The target is a DUF465 domain-containing protein from Cohaesibacter, and the sequence shown may be one domain of it. The binder is an antibody Fv, made of VH and VL chains.

Target sequence: MYHETHMLREEFPQEVDKLQTLMLDDEEFLKLAAEYTEVNRKILQIEHEERHASDFHLEELKKLRLALKDQVAARLQH

Starting design: VH: QVQLVQSGAEVKKPGASVKVSCKASGYTSVTNSDHWVRQAPGQGLEWMGYILPLLNKIKYNEKFRGKATMTSDTSASTAYMELSSLRSDDTAVYYCARDNVTKGALGYWGQGTTVTVSS VL: DIVMTQSPSTLSASVGDRVTITCKASQDVYENLAWYQQKPGKAPKLLISDATSLQSGVPSRFSGSGSGTEFTLTISSLQPDDFATYFCQQYDSPTGTFGQGTKLEIK

In silico complex, binder last:
Amino acid sequence: MYHETHMLREEFPQEVDKLQTLMLDDEEFLKLAAEYTEVNRKILQIEHEERHASDFHLEELKKLRLALKDQVAARLQH
Amino acid sequence: QVQLVQSGAEVKKPGASVKVSCKASGYTSVTNSDHWVRQAPGQGLEWMGYILPLLNKIKYNEKFRGKATMTSDTSASTAYMELSSLRSDDTAVYYCARDNVTKGALGYWGQGTTVTVSS
Amino acid sequence: DIVMTQSPSTLSASVGDRVTITCKASQDVYENLAWYQQKPGKAPKLLISDATSLQSGVPSRFSGSGSGTEFTLTISSLQPDDFATYFCQQYDSPTGTFGQGTKLEIK
Repeated sequence: MYHETHMLREEFPQEVDKLQTLMLDDEEFLKLAAEYTEVNRKILQIEHEERHASDFHLEELKKLRLALKDQVAARLQH
Repeated sequence: QVQLVQSGAEVKKPGASVKVSCKASGYTSVTNSDHWVRQAPGQGLEWMGYILPLLNKIKYNEKFRGKATMTSDTSASTAYMELSSLRSDDTAVYYCARDNVTKGALGYWGQGTTVTVSS
Repeated sequence: DIVMTQSPSTLSASVGDRVTITCKASQDVYENLAWYQQKPGKAPKLLISDATSLQSGVPSRFSGSGSGTEFTLTISSLQPDDFATYFCQQYDSPTGTFGQGTKLEIK
């Protein structure tokens, strides 16, 4: 069992209430959050050796996670 | 539950160009990457490249660099692939495809566009 | 570029048979391997991603195994609907590549 890092609540600690509200009320936001969570889960599996991938593949996943985080941030700011 | 609908069949003469479109409908995602795959008559599948608008990334199979040009109009949910300087050996079915949520495997495919190049 | 080699190129089998198709990569692709089914005149259909993960709606008689450089698609009890061409594809490198295909024909 490993500690999950980069969870959305950890990345936006000042916005947790708004994050929760959007996930309940906005179907498109819920889908965006789910995409972030799925990409993050795959990264963590690779970093904790539950899954294996090349450095190129892992780098691509991390770029996707960052781009998804930026989309979440934009939705939190309007 | 994404549907990919491609433009119709094309018949072209050698030296011409063709631009194939691929319009997505249904669920859309900011992480969509659009892939293009060629299949010559009686042959296997050949990956041509992809475009990932979120990261401003385009990657070509080197075999098709200079032959194919991939673009995207995200506001119209449409990807394009243009083939230039057509030759008879460019005759093939051209598919667009999108990766699924696991990223990399192609979960959604268009119906294919037949391009025929004849003299 | 990573070369994906399938064997056999053609396989003849009867309904009810257990069949196995193999895909070899020229270098380590880890678990980044997919299997597709294609019927004549149709687009390919994704069956398995990440070497072993069965896609929603795909019958449980299909299974995938392997990692690294050698992968296997197995159909445990062949049905009439399974006669088709099967492709593997690696997506670990930036240039995703397909195997040459295995045509599964009725005996």

Numbering runs sequentially along each chain, not by an antibody scheme. The target's site is mostly helical, with nonpolar residues such as Leu64, Ala67 and Leu68 among charged ones such as Glu35, Lys42 and Glu60. It also includes a loop from Arg51 to Ser54. At the start, VH mainly meets the helices and VL the loop. All structures and changes in binding described here are predictions, not measurements.

What happens when the starting design takes VH Val30→Leu in CDR-H1 and VL Gly96→Arg in CDR-L3?

Result: Predicted binding is improved, and this variant becomes the running best. VH Val30 rests against target Gln71, whereas the longer leucine lies against Glu35 and Leu68 and makes a backbone hydrogen bond to Glu35. VH Leu54 also reaches target Leu68, and several CDR-H1 hydrogen bonds rearrange. VL Arg96 only grazes target Glu60. Better nonpolar packing is a plausible cause, though the step does not separate the two mutations.

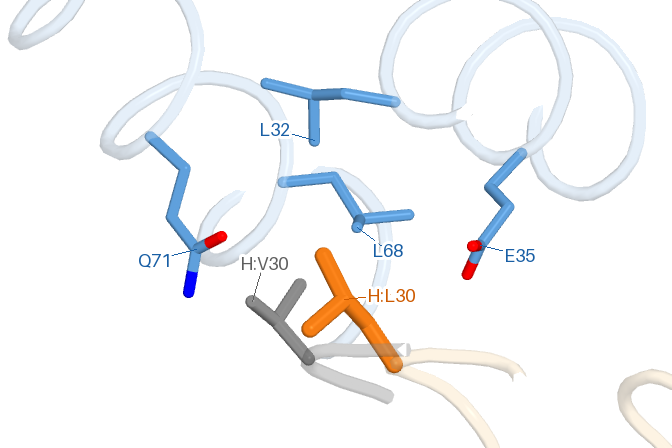
VH Val30→Leu, with the old side chain gray, the new one orange, and target Leu32, Glu35, Leu68 and Gln71 blue. Each close-up shows one of several predicted models, with close polar atoms joined by dashes; the discussion ignores those that don't recur across predictions.

How does the running best respond to two aromatic rings, VH Thr28→Tyr in CDR-H1 and VH Leu52→Tyr in CDR-H2?

Result: The pair reduces predicted binding. VH position 28 gives up its backbone hydrogen bond to target Lys31, and VH Tyr52 keeps the leucine's contact with target Leu64 but not with Glu60. VH Leu30 also loses its hold on target Glu35 and Leu68, suggesting that the added bulk unseats CDR-H1.

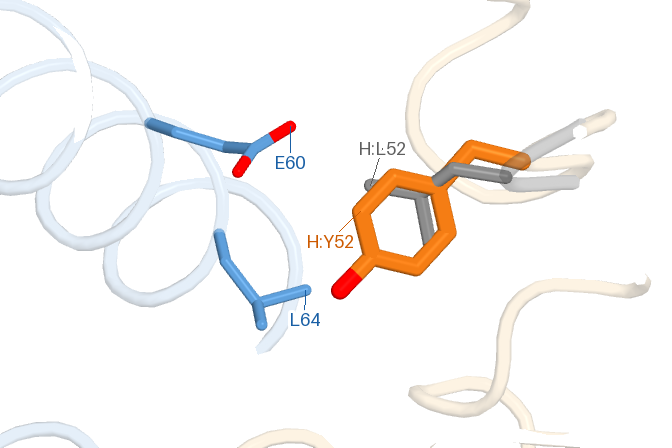
VH Leu52→Tyr beside target Glu60 and Leu64.

What about VH Leu55→Asp in CDR-H2 together with VL Asn32→Gly in CDR-L1?

Result: Predicted binding is reduced. VH Leu55 lies against target Lys63 and Leu64, while the aspartate finds no lasting partner. The glycine drops the faint contacts of VL Asn32 with target His52, Ala53 and His57. A short, charged group is probably a poor substitute for leucine on this surface, even with a lysine nearby.

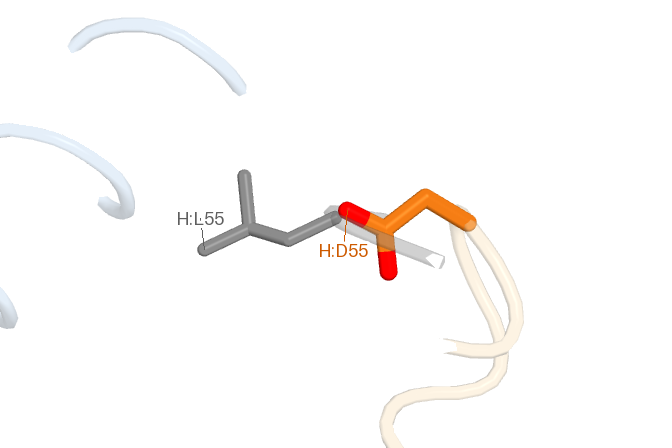
VH Leu55→Asp, with the old binder laid onto the new pose and no target residue near enough to draw.

What follows from VH Leu55→Tyr combined with VL Tyr30→His in CDR-L1?

Result: This step reduces predicted binding. VH Tyr55 touches target Lys63 but loses Leu64. VL His30 preserves the tyrosine's contacts with target His52, Ala53 and Ser54 and adds a hydrogen bond to the Ser54 backbone. The losses on the helices, which include two CDR-H1 backbone hydrogen bonds, may outweigh the gains in VL.

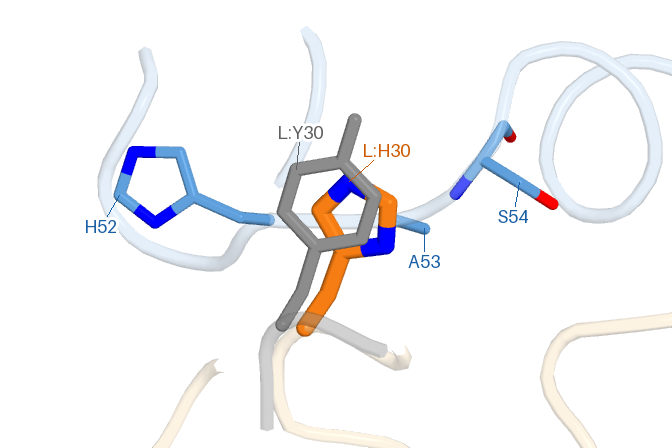
VL Tyr30→His with target His52, Ala53 and Ser54.

How do two CDR-H2 mutations, VH Tyr50→His and VH Lys57→Arg, fare?

Result: Together they leave predicted binding reduced. Arginine maintains the lysine's salt bridge to target Glu60, but histidine loses the tyrosine's hydrogen bond to that residue, perhaps because it is too short. CDR-H1 also sheds backbone hydrogen bonds to target Lys31 and Glu35, so the cause is not isolated.

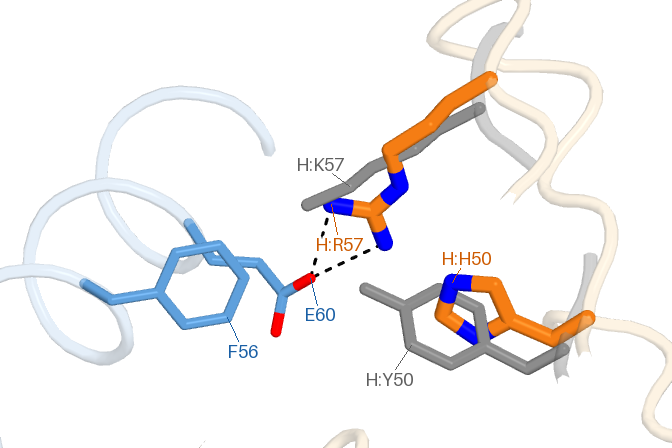
VH Tyr50→His and Lys57→Arg near target Phe56 and Glu60.

What does lengthening an acid by one carbon do, with VL Asp50→Glu in CDR-L2?

Result: Predicted binding is essentially unchanged, so the aspartate stays. In the running best it forms a salt bridge with target Arg51, while glutamate bridges to both Arg51 and Lys42. An extra ion pair may bring little because charged groups must give up water and mobility to form it.

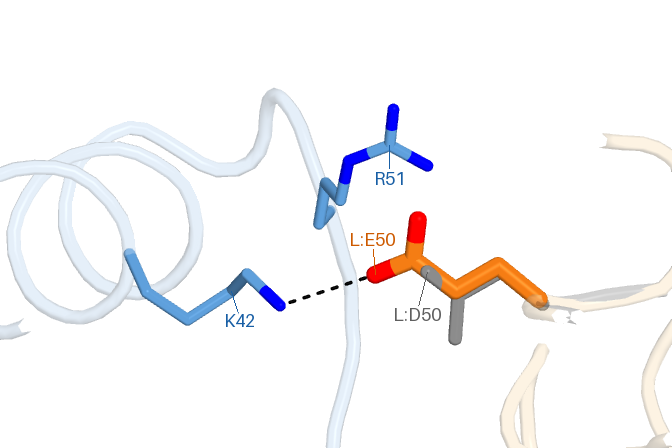
VL Asp50→Glu with target Lys42 and Arg51.

Within CDR-H1, what is the effect of VH Ser29→Glu and VH Thr31→Ala?

Result: The step leaves predicted binding about unchanged and is not kept. VH Glu29 replaces a hydrogen bond to target Glu35 with a contact that brings like charges close. VH Ala31 retains the backbone bond to target Glu35 but no longer touches Leu64. New contacts from CDR-H3, with VH Val101, Thr102 and Lys103 meeting target Glu35, Lys42 and Leu64 respectively, may offset these costs.

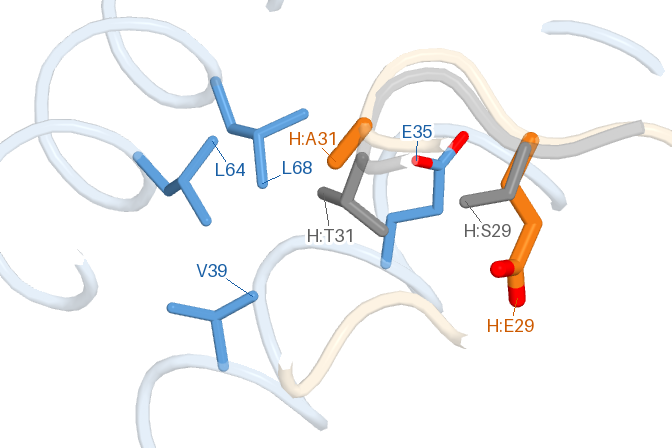
VH Ser29→Glu and Thr31→Ala among target Glu35, Val39, Leu64 and Leu68.

Suppose VH Ser29→Thr adds a methyl group while VL Tyr30→Phe removes a hydroxyl: what then?

Result: Predicted binding is again roughly unchanged, and the running best stands. VH Thr29 leans on target Glu35 instead of hydrogen bonding to it, while VH Thr31 picks up such a bond. VL Phe30 covers target His52, Ala53 and Ser54 just as tyrosine does, which suggests that the hydroxyl is dispensable.

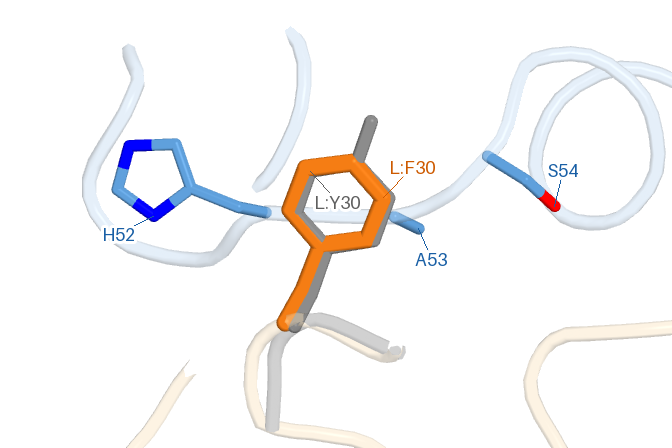
VL Tyr30→Phe against target His52, Ala53 and Ser54.

How does VH Leu55→Tyr behave when paired with VL Glu31→Ser in CDR-L1?

Result: The combination reduces predicted binding. This time VH Tyr55 keeps target Lys63 and Leu64 and adds Ala67, but VH Tyr50 and Lys57 lose their polar bonds to target Glu60. The short VL Ser31 abandons the glutamate's packing on target His52 and its hydrogen bond to that backbone. Either mutation could be responsible.

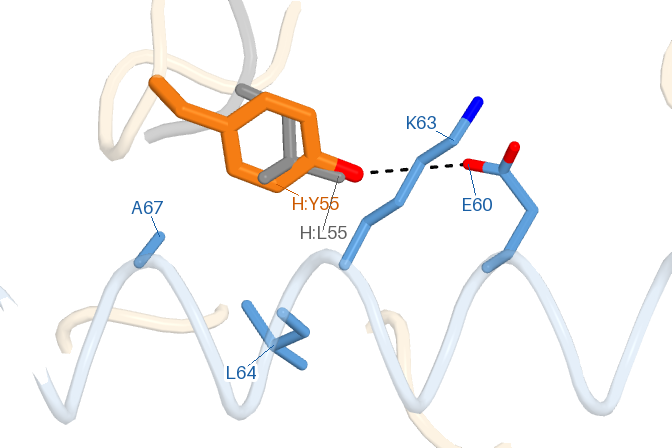
VH Leu55→Tyr with target Glu60, Lys63, Leu64 and Ala67.

What comes of VH Tyr50→Arg along with VH Thr102→Ser in CDR-H3?

Result: Predicted binding is reduced. Arginine turns the hydrogen bond to target Glu60 into a salt bridge. Serine, lacking threonine's methyl, trades packing on target Val39 for glancing contacts with Glu38, Val39, Lys42 and Leu61, and VH Thr31 loses its backbone bond to target Glu35. The new charge pair apparently does not repay what is given up.

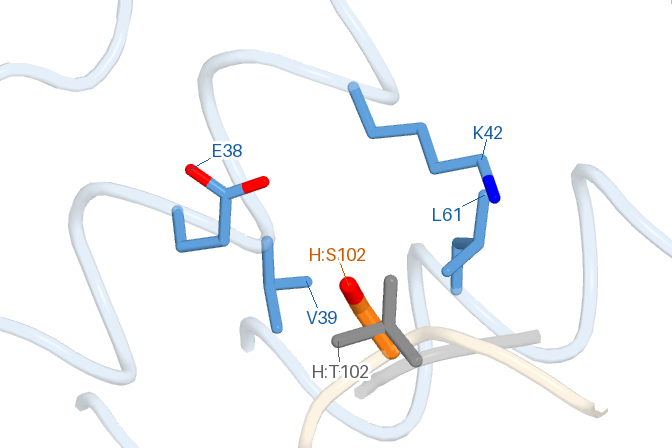
VH Thr102→Ser near target Glu38, Val39, Lys42 and Leu61.

Where does VH Thr31→Tyr lead when joined by VL Tyr30→Phe?

Result: Predicted binding is greatly reduced. VH Tyr31 presses on target Glu35 and Leu68 but loses the threonine's backbone bond to Glu35 and its contact with Leu64. Hydrogen bonds from VH Thr28, Ser29 and Leu30 vanish too. VL Phe30 keeps its loop contacts and is tolerated in an earlier pair, so the likelier explanation is that a large ring at VH position 31 displaces CDR-H1.

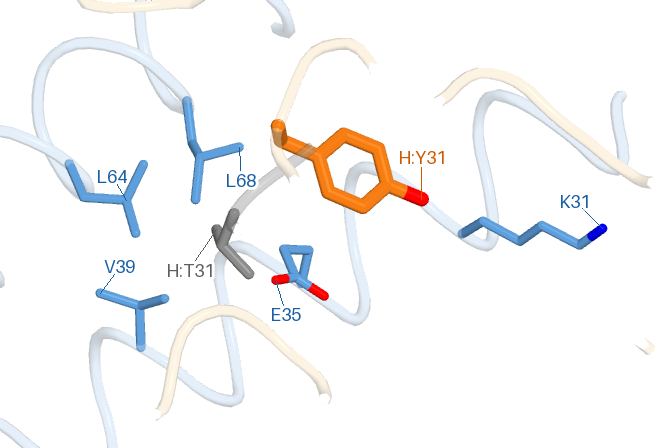
VH Thr31→Tyr among target Lys31, Glu35, Val39, Leu64 and Leu68.

What does a lone charge reversal, VH Lys57→Asp, do?

Result: It reduces predicted binding. The salt bridge to target Glu60 disappears, the aspartate makes no persistent contact, and VH Leu30 shifts from target Glu35 and Leu68 to Gln71. An acid may be unwelcome in the vicinity of target Glu60, so this step need not reflect the value of the salt bridge alone.

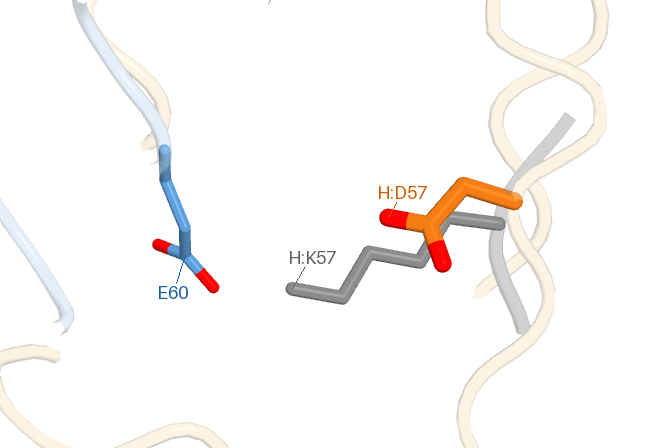
VH Lys57→Asp with target Glu60.

How about the single mutation VH Asn32→Tyr in CDR-H1?

Result: Predicted binding is improved, and the tyrosine joins the running best. Neither residue touches the target consistently, so direct contacts do not explain the gain. Elsewhere, VH Leu30 now reaches target Leu32, and VL Asn32 hydrogen bonds to the backbone of target His52. The ring may act indirectly by shaping the binder's loops.

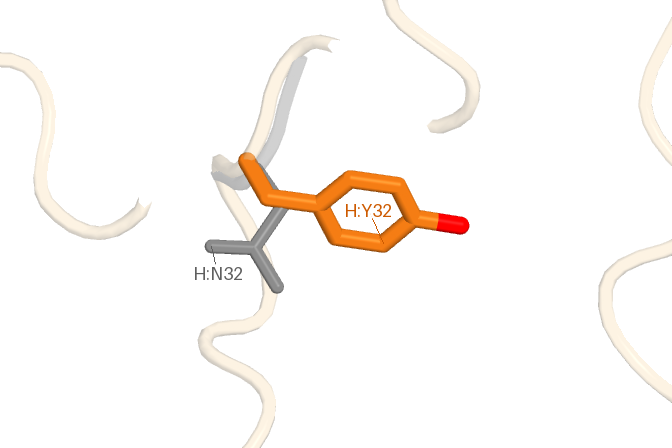
VH Asn32→Tyr, with no target residue close enough to be shown.

What happens with VH Lys57→Leu plus VL Asp92→Trp in CDR-L3?

Result: The pair improves predicted binding, and both mutations are carried forward. VH Leu57 gives up the salt bridge and only brushes target Glu60. Where VL Asp92 engages just target Ser54, tryptophan spreads across His52, Ala53 and Ser54 and makes backbone hydrogen bonds to Ser54 and His57. VL Glu31 and Tyr91 gain hydrogen bonds to target His52 and His57 respectively, although VL Tyr30 leaves target Ala53. Broader coverage of the loop plausibly outweighs the lost ion pair, but neither mutation is tested alone.

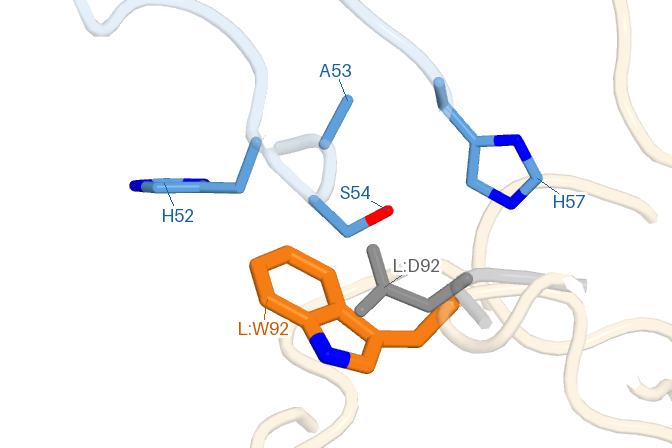
VL Asp92→Trp with target His52, Ala53, Ser54 and His57.

How does this running best take VH Leu52→Asp and VL Glu31→Gln?

Result: Predicted binding is sharply reduced. VH Leu52 sits against target Glu60 and Leu64, whereas aspartate loses that packing and puts a negative charge beside Glu60. VH Thr28, Leu30 and Leu54 each lose a contact as well. VL Gln31 still touches target Arg51 and bonds to the His52 backbone, but loses the glutamate's other contacts with His52. Repulsion and lost packing probably both contribute.

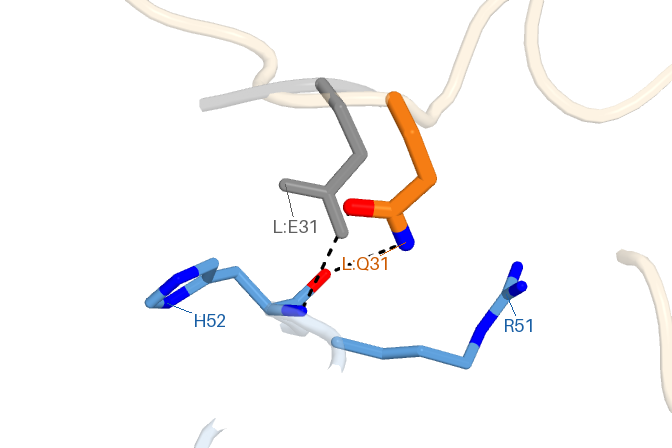
VL Glu31→Gln beside target Arg51 and His52.

The best design overall carries VH Val30→Leu, Asn32→Tyr and Lys57→Leu with VL Asp92→Trp and Gly96→Arg. Its predicted binding is greatly improved over the start, and its interface is modelled with confidence.

Final design: VH: QVQLVQSGAEVKKPGASVKVSCKASGYTSLTYSDHWVRQAPGQGLEWMGYILPLLNLIKYNEKFRGKATMTSDTSASTAYMELSSLRSDDTAVYYCARDNVTKGALGYWGQGTTVTVSS VL: DIVMTQSPSTLSASVGDRVTITCKASQDVYENLAWYQQKPGKAPKLLISDATSLQSGVPSRFSGSGSGTEFTLTISSLQPDDFATYFCQQYWSPTRTFGQGTKLEIK

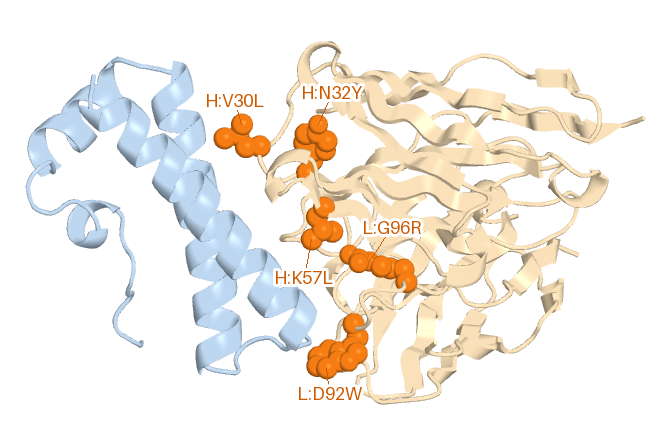
The whole final complex, with the target pale blue, the binder pale orange and the side chains that differ from the start as orange spheres.

On this target's helices, the predictions favor leucine-sized nonpolar side chains at VH positions 30, 52, 54 and 55, covering target Leu32, Leu64, Ala67 and Leu68. They also favor a CDR-H1 backbone that can hydrogen bond to target Lys31 and Glu35, with a small residue at VH 31 and tyrosine at VH 32. Target Glu60 is served by a hydrogen bond from VH Tyr50, while a salt bridge from VH 57 appears dispensable.

At the target's loop, the favored arrangement has aromatic rings at VL 30 and 92 and a glutamate at VL 31 bonding to target His52. The predictions argue against acids at VH 52, 55 and 57 and bulky tyrosines at VH 28, 31, 52 and 55, though of these only the acid at VH 57 is tested alone. Overall, they favor close packing and preserved backbone hydrogen bonds over additional salt bridges.